Substitutions in an antibody Fv against a thioredoxin family protein

The target was a thioredoxin family protein from Pseudomonadota, possibly a single domain of it: MNVRIIATHDCSHYRNLERELKDLAVVYEVLFVEDHPEIVERYSIRHSPSLVVDDEVVFRRQPTEDELRALFKRS

The starting Fv, with its heavy chain (HC) and light chain (LC) each numbered sequentially, was: VH: QVQLVQSGAEVKKPGSSVKVSCKASGGTFSSNLYHWVRQAPGQGLEWIGRIYPPKGRTNYNQKFKGRATITADKSTSTAYMELSSLRSEDTAVYYCARVDTTRTSSFDYWGQGTLVTVSS VL: QIQLTQSPSSLSASVGDRVTITCSASSSSDDLYWYQQKPGKAPKAWIYYIDNLESGVPSRFSGSGSGTDYTLTISSLQPEDFATYYCQQAMIYSRTFGGGTKVEIK

Here is the predicted structure of the unmutated complex.
């Protein structure tokens, strides 16, 4: 399972999403649009943060804790 | 103490260019983004563009693409905004503002503003 | 082109009044900010992430949002609150300001 946070350095809100994924023991990476400008067009990103799982944009906003639990703790 | 100090007021003729400087002190220049905003007399705030100095990455309001150029000099902790092909409607106070990438994402410190007057 | 619509553009109110300023965005986002500006001065950061007060902002100020509609409220207007207030929305590459709301003494 490939989990990516798409973010900008111009917004620190992605750090809340990092904290929540760490609490769920989810392995993830952060891709900053300043380093990877091509990802904005690839995923049609308009807001930071956005969450991508297995090449699919699953949230285009900061998800709630309950939304993250539903996504990652079902098994 | 964080401070953004801008260059002085300028009077320009139509068709010329202006370059405004914004010197940052009291913080780490490379841990911030720098934004440029203008305000015409009696009018609201208008975002021009931004720079992320570590990568030199810029983004512009489409209204100013082709006329605005934002740069940064890390060795002097100074951001610059150049506006070319000046018109009378470019008369405004030009502000620089910063975002500290380690804090909230508001424009927490602003320069004092630089009045650019474009007159024939 | 993304627009951020503020209303009213101006209002007159008395000290002690409850004042509400609205900001309508083309998309819902937590990246909505408010700035206060007094004449002849640079704007000051006032509210971040819809409803968080910047340091030093009096508790009579509050922010809220529902869908794409956001508000700044002053529960009991004070003489020092007469200013122009701007909302701002952050996008992945850019920032957009609302047109501003000037709050004047009646």
């Amino acid at each position: 399972m490939n989990v990516r946070i798409i973010a900008t350095h111009d917004c620190s809100h992605y750090r809340n999403l990092e904290r929540e994924l760490k609490d769920l023991a989810v392995v993830y990476e952060v891709l900053f649009v300043e380093d990877h400008p091509e990802i904005v067009e690839r995923y049609s990103i308009r807001h930071s943060p956005s969450l991508v799982v297995d090449d699919e944009v699953v949230f285009r906003r900061q998800p709630t804790e309950d939304e993250l639990r539903a996504l990652f703790k079902r098994s | 103490q964080v401070q953004l100090v801008q260059s002085g007021a300028e009077v320009k003729k139509p068709g010329s260019s202006v370059k405004v400087s914004c010197k940052a002190s009291g913080g780490t220049f490379s841990s911030n983004l720098y934004h440029w905003v203008r305000q015409a007399p009696g009018q609201g705030l208008e975002w021009i563009g931004r720079i992320y100095p570590p990568k030199g990455r810029t983004n512009y309001n489409q209204k100013f693409k082709g006329r605005a150029t934002i740069t940064a000099d890390k060795s002097t902790s100074t951001a610059y905004m150049e506006l070319s092909s000046l018109r009378s409607e470019d008369t405004a106070v030009y502000y620089c503002a910063r975002v500290d990438t380690t804090r909230t994402s508001s424009f927490d410190y602003w320069g004092q503003g630089t009045l650019v007057t474009v007159s024939s | 082109q993304i627009q951020l619509t503020q209303s009213p553009s101006s209002l007159s109110a008395s000290v002690g009044d409850r004042v509400t300023i609205t900001c309508s965005a083309s998309s819902s986002s937590d990246d909505l900010y408010w700035y206060q500006q007094k004449p002849g001065k640079a704007p000051k950061a006032w509210i971040y992430y819809i409803d968080n007060l910047e340091s030093g902002v009096p508790s009579r100020f509050s922010g809220s949002g529902s869908g794409t509609d956001y508000t700044l409220t002053i529960s009991s207007l004070q003489p020092e609150d007469f200013a122009t207030y701007y909302c701002q929305q952050a996008m992945i590459y850019s920032r957009t300001f609302g047109g501003g709301t000037k709050v004047e003494i009646k």

All structures and binding outcomes described here were computed, not measured.

The first mutant carried HC L33N and LC S29N, and the predicted verdict was an impaired binder. In the starting design, which served as the reference, HC L33 rested against target H9 and D10, while LC S29 only grazed target H47. The mutant could not be placed reliably on the target, so its contacts could not show whether either asparagine, or the pair, was responsible.

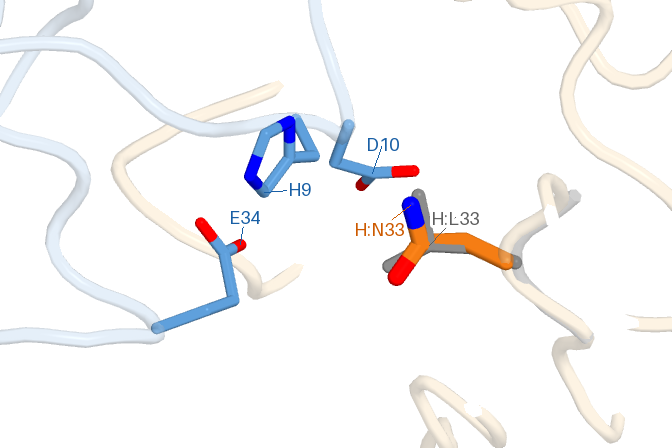
HC L33N laid onto the reference pose, with the old side chain in gray, the new one in orange and target H9, D10 and E34 in blue. Dashes in these pictures mark polar contacts in a single prediction; the text goes by what most predictions agree on, which may be fewer bonds.

With LC S28L and LC D30G, the predicted affinity for the target fell. LC S28 had made only a glancing contact with target H47, whereas LC D30 had lain against target H13. No dependable pose emerged. Glycine may have given up that contact and loosened the first LC loop, but its effect could not be separated from that of the leucine.

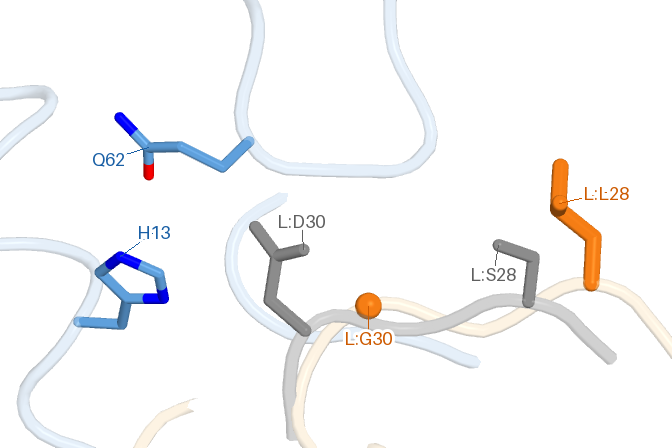
LC D30G and LC S28L, shown with target H13 and Q62.

Following HC R50V and LC R95Y, computed affinity decreased sharply relative to the reference. HC R50 had formed salt bridges with target D10 and E34 and a hydrogen bond with target T8. LC R95 had held target D10 through both a salt bridge and a hydrogen bond to its backbone. The new binding mode was uncertain, but removing positive charge opposite these acidic loop residues was a likely cause of the loss.

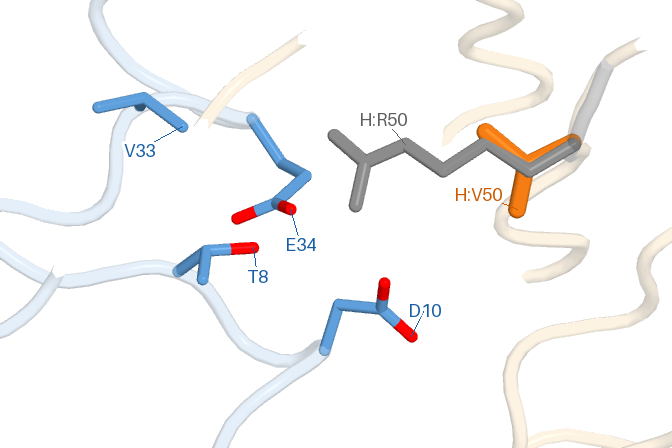
HC R50V laid onto the reference pose, with target T8, D10, V33 and E34.

Once HC L33V, HC Y52K and LC Y49R were introduced, the modelled interaction weakened. In the reference, HC Y52 hydrogen-bonded to target H9 and leaned on target E34, with HC L33 also against that histidine. LC Y49 hydrogen-bonded to target S12 and the backbone of target H13.

This mutant adopted a different pose. HC V33 and HC K52 both met target E56, while LC R49 hydrogen-bonded to target S44 and sat close to the like charges of target R46 and R60. Losing the original arrangement and incurring that repulsion could both have contributed.

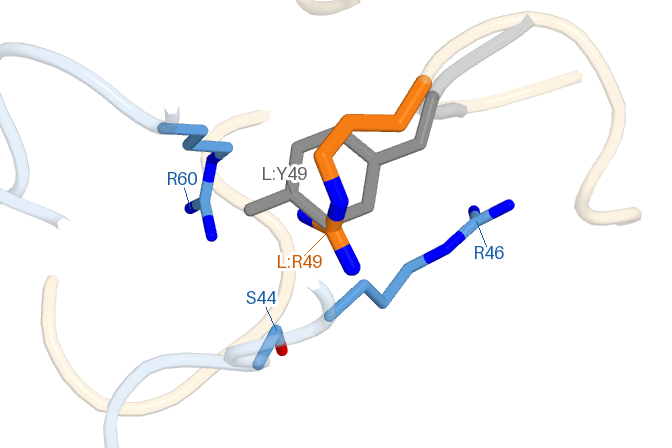
LC Y49R with target S44, R46 and R60, the reference binder laid onto the mutant's pose.

For the mutant combining HC Y52R, HC R103Y and LC R95Q, the prediction was a severely impaired binder. HC R103 had bonded to target S12 through its own backbone, which a tyrosine could in principle still do. The other substitutions removed the aromatic ring beside target H9 and E34 and the charge paired with target D10. Those seemed the likelier costs, although there was no trustworthy pose to check them against.

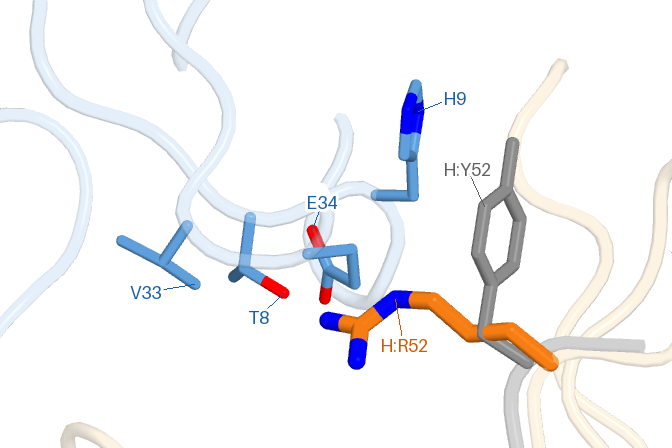
HC Y52R laid onto the reference pose, with target T8, H9, V33 and E34.

With HC L33H, HC R57Y and LC M91S, expected affinity fell steeply. HC R57 had reached across target E34 and P37, hydrogen-bonding to the backbone of the former, and LC M91 had lain along target R46 and H47. Serine would cover less of that loop, and histidine put a rigid ring where HC L33 had met target H9 and D10. The complex was too uncertain to distinguish among these explanations.

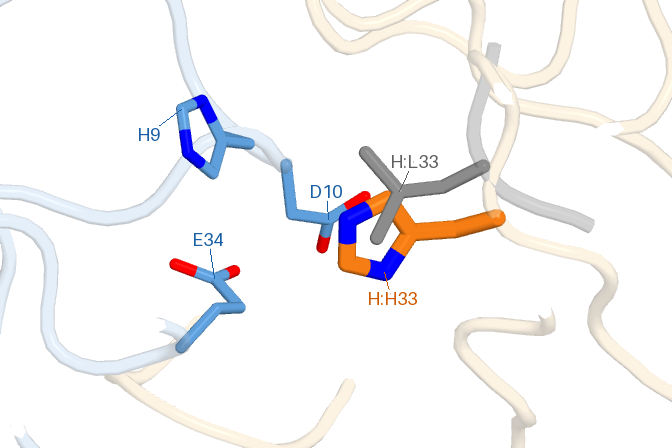
HC L33H, shown with target H9, D10 and E34.

Predicted affinity following HC L33M, HC Y52V and LC D31S decreased greatly. LC D31 had only brushed target C11, H13 and S48, whereas the HC residues had both sat against target H9. Valine could supply neither the tyrosine's hydrogen bond nor its broad ring, which suggested poorer coverage of target H9 and E34. No well-defined pose was available to confirm this.

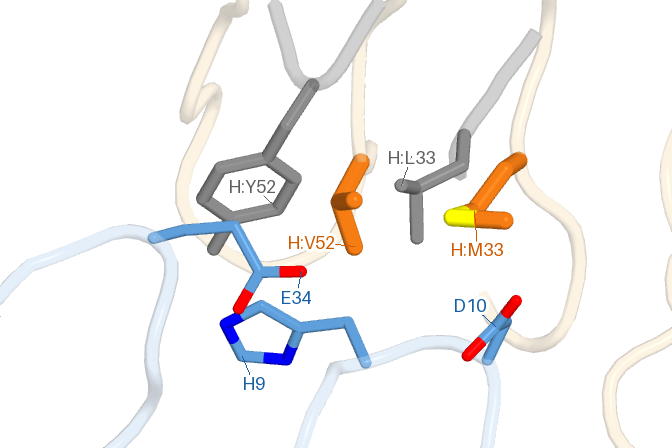
HC L33M and HC Y52V, shown with target H9, D10 and E34.

Once HC L33S, LC Q89L and LC M91A were made, the computed interaction weakened greatly. The serine and alanine shortened side chains that had touched separate target loops, at H9 and D10 and at R46 and H47. LC Q89 had no consistent contact with the target, so any effect there was probably indirect. Lost packing was plausible, but the mutant's placement remained unresolved.

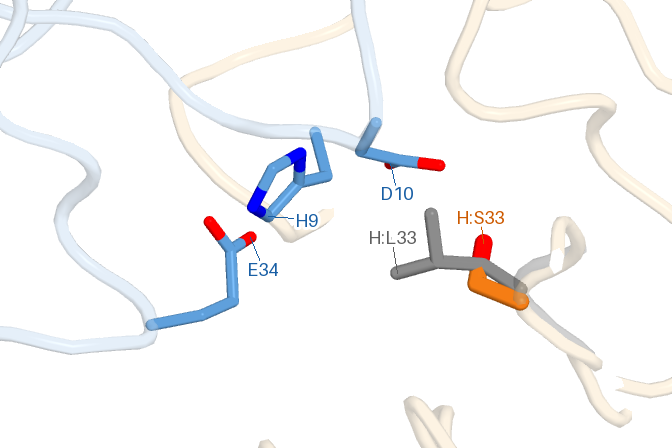
HC L33S laid onto the reference pose, with target H9, D10 and E34.

The verdict on HC R57Y with LC R95H was a binder predicted to be impaired. The arginines had engaged the backbone of target E34 and the charge of target D10, respectively, and no reliable new contacts could be assigned. Histidine is shorter than arginine and mostly neutral, so it was unlikely to preserve the salt bridge. Tyrosine, glutamine and histidine at LC 95 all accompanied predicted losses, though always alongside other substitutions.

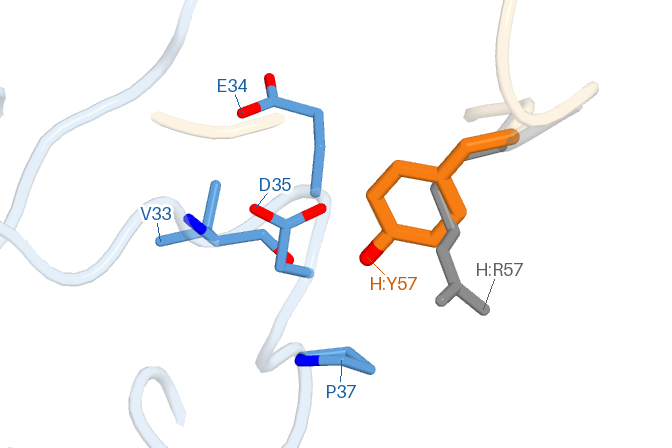
HC R57Y laid onto the reference pose, with target V33, E34, D35 and P37.

With HC R57L, LC D31F and LC Y49A, predicted affinity stayed about where it was. HC L57 still touched target E34 but gave up the backbone hydrogen bond and the contact with target P37. LC A49 lost the tyrosine's hold on target S12 and H13, and elsewhere the salt bridge from HC K55 to target D35 disappeared.

LC F31, however, settled against target H13, which the aspartate had scarcely reached. Either this packing offset the losses or those polar contacts had been worth little. The substitutions were not carried forward.

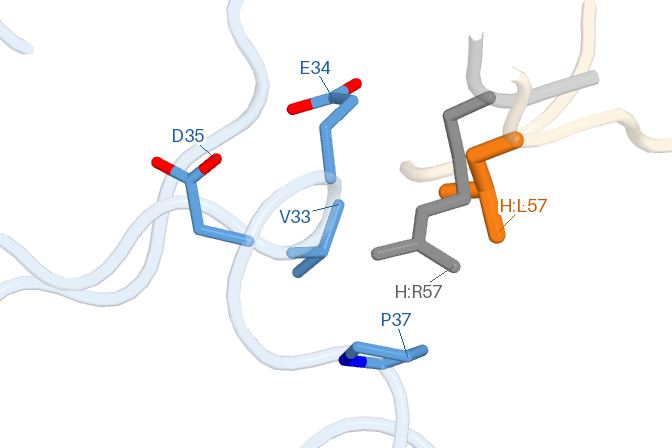
HC R57L, shown with target V33, E34, D35 and P37.

Following HC H35T, HC T102D and HC S105F, modelled affinity dropped far below that of the reference. HC H35 had hydrogen-bonded to target D10, and the backbone of HC T102 to target R15. HC S105 had fitted against target C11 while bonding to the backbone of target S12. The mutant gave no credible pose. Threonine may have been too short to reach target D10, and phenylalanine too bulky for the serine's place.

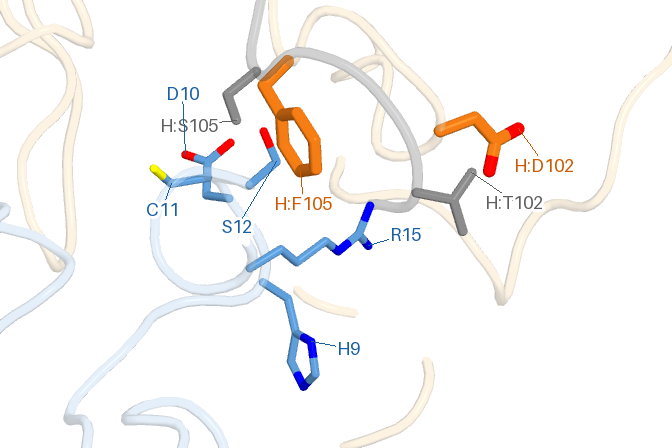
HC S105F and HC T102D, shown with target H9, D10, C11, S12 and R15.

Once LC D30I and LC D31Y were introduced, the predicted interaction weakened. Both aspartates had been near target H13, with LC D30 making the firmer contact, and their replacements could not be located with confidence. An aromatic residue at LC 31 had been tolerated in another combination, while both mutants that replaced LC D30 lost ground. That pointed tentatively to LC 30, and the starting design remained the reference.

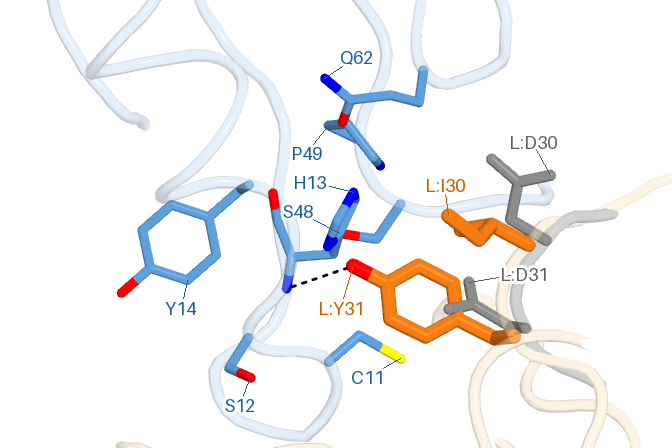
LC D31Y and LC D30I, shown with target residues including C11, S12, H13 and S48.

For HC L33N with LC A90M, the predicted verdict was a greatly improved binder. Where the leucine had simply rested against target H9 and D10, HC N33 fitted against target D10 and E34 and hydrogen-bonded to both. LC A90 had skimmed target H47, and LC M90 made no persistent target contact. Elsewhere, HC S105 gained a hydrogen bond to the backbone of target D10. HC R50 lost its bonds to target T8 and D10, and HC K55 its salt bridge to target D35.

An amide that donates hydrogen bonds could suit these carboxylates better than leucine. Yet the same HC L33N had been part of a predicted loss when paired with LC S29N, so it could not take the credit alone. LC S29N may have been harmful, or LC M90 may have helped indirectly by shaping the binding loops. This mutant became the reference, with both substitutions retained.

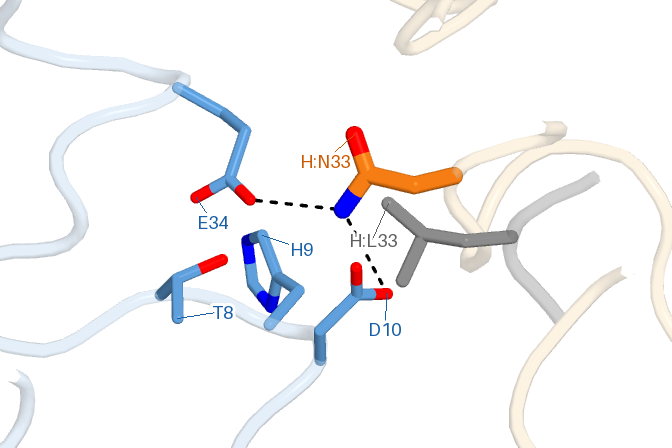
HC L33N, shown with target T8, H9, D10 and E34.

With HC T104S and LC M91G added to that reference, expected affinity fell. HC 104 remained at the fringe of target D10 and S12 whether it was threonine or serine. The clearer change was at LC 91, where methionine had lain against target R46 and glycine hardly reached it. Lost packing there would also fit the mutants containing LC M91S and LC M91A, although none tested the position alone. Neither substitution was kept.

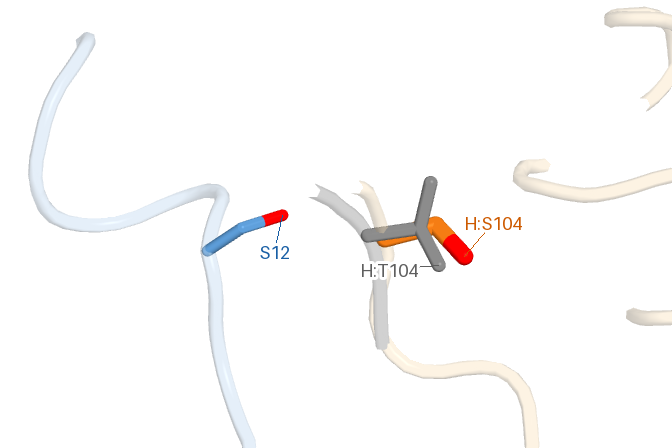
HC T104S, shown with target S12.

Computed affinity following HC T101N, HC D108A and LC Y49L increased over the reference. HC T101 had been only loosely associated with target H9, D10, S12 and R15 in that design. HC N101 hydrogen-bonded to the backbone of target H9, rested against target D10 and used its own backbone to bond to target R15. LC L49 kept contact with target H13 without the tyrosine's hydrogen bonds, and HC 108 had no lasting target contact before or after.

HC S105 also gained backbone and side-chain hydrogen bonds to target S12, and LC D31 gained a hydrogen bond to target H13. A closer fit of the third HC loop was a reasonable explanation, but the individual contributions were not isolated. All three substitutions were carried forward.

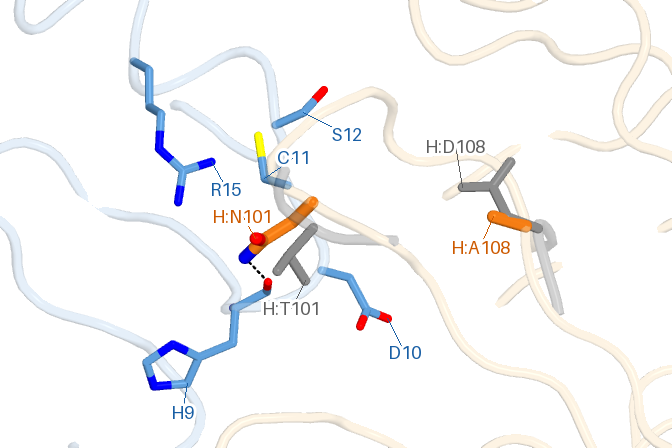
HC T101N and HC D108A, shown with target H9, D10, C11, S12 and R15.

The best design overall therefore carried HC L33N, HC T101N, HC D108A, LC Y49L and LC A90M. It was predicted to bind far better than the start, with a confidently modelled interface in which LC M90 now touched target D10 and C11. Its sequence was: VH: QVQLVQSGAEVKKPGSSVKVSCKASGGTFSSNNYHWVRQAPGQGLEWIGRIYPPKGRTNYNQKFKGRATITADKSTSTAYMELSSLRSEDTAVYYCARVDNTRTSSFAYWGQGTLVTVSS VL: QIQLTQSPSSLSASVGDRVTITCSASSSSDDLYWYQQKPGKAPKAWIYLIDNLESGVPSRFSGSGSGTDYTLTISSLQPEDFATYYCQQMMIYSRTFGGGTKVEIK

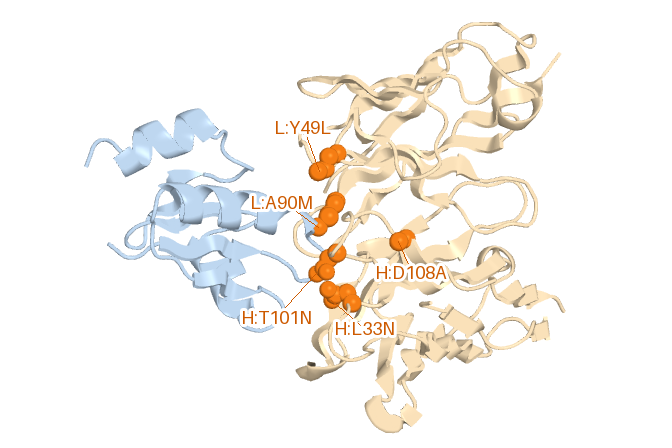
The whole final complex, with the target in pale blue, the binder in pale orange and the side chains that differ from the start as orange spheres.

Taken together, the predictions favored a binder that met target D10 and E34 with hydrogen-bond donors and positive charge. HC N33 bridged these residues, HC H35 and LC R95 held target D10, and HC R50 paired with target E34. The aromatic HC Y52 covered target H9, while the compact polar HC N101 and HC S105 bonded along the same target loop. Hydrophobic side chains carried much of the rest: LC M91 against target R46, LC I92 among target V33, I45 and R46, and LC Y93 against target V33 and V40. Beside target H13, leucine sufficed at LC 49 in the final combination.

The predictions argued against removing the charges at HC 50 and LC 95, replacing the ring at HC 52, shrinking LC 91 or replacing LC D30, and possibly against adding bulk at HC 105. The salt bridge to target D35 and the hydrogen bonds of LC Y49 appeared dispensable. Because every mutant combined substitutions, these preferences remained inferences, and the most consistent was for a close polar fit around target D10 with the neighboring packing preserved.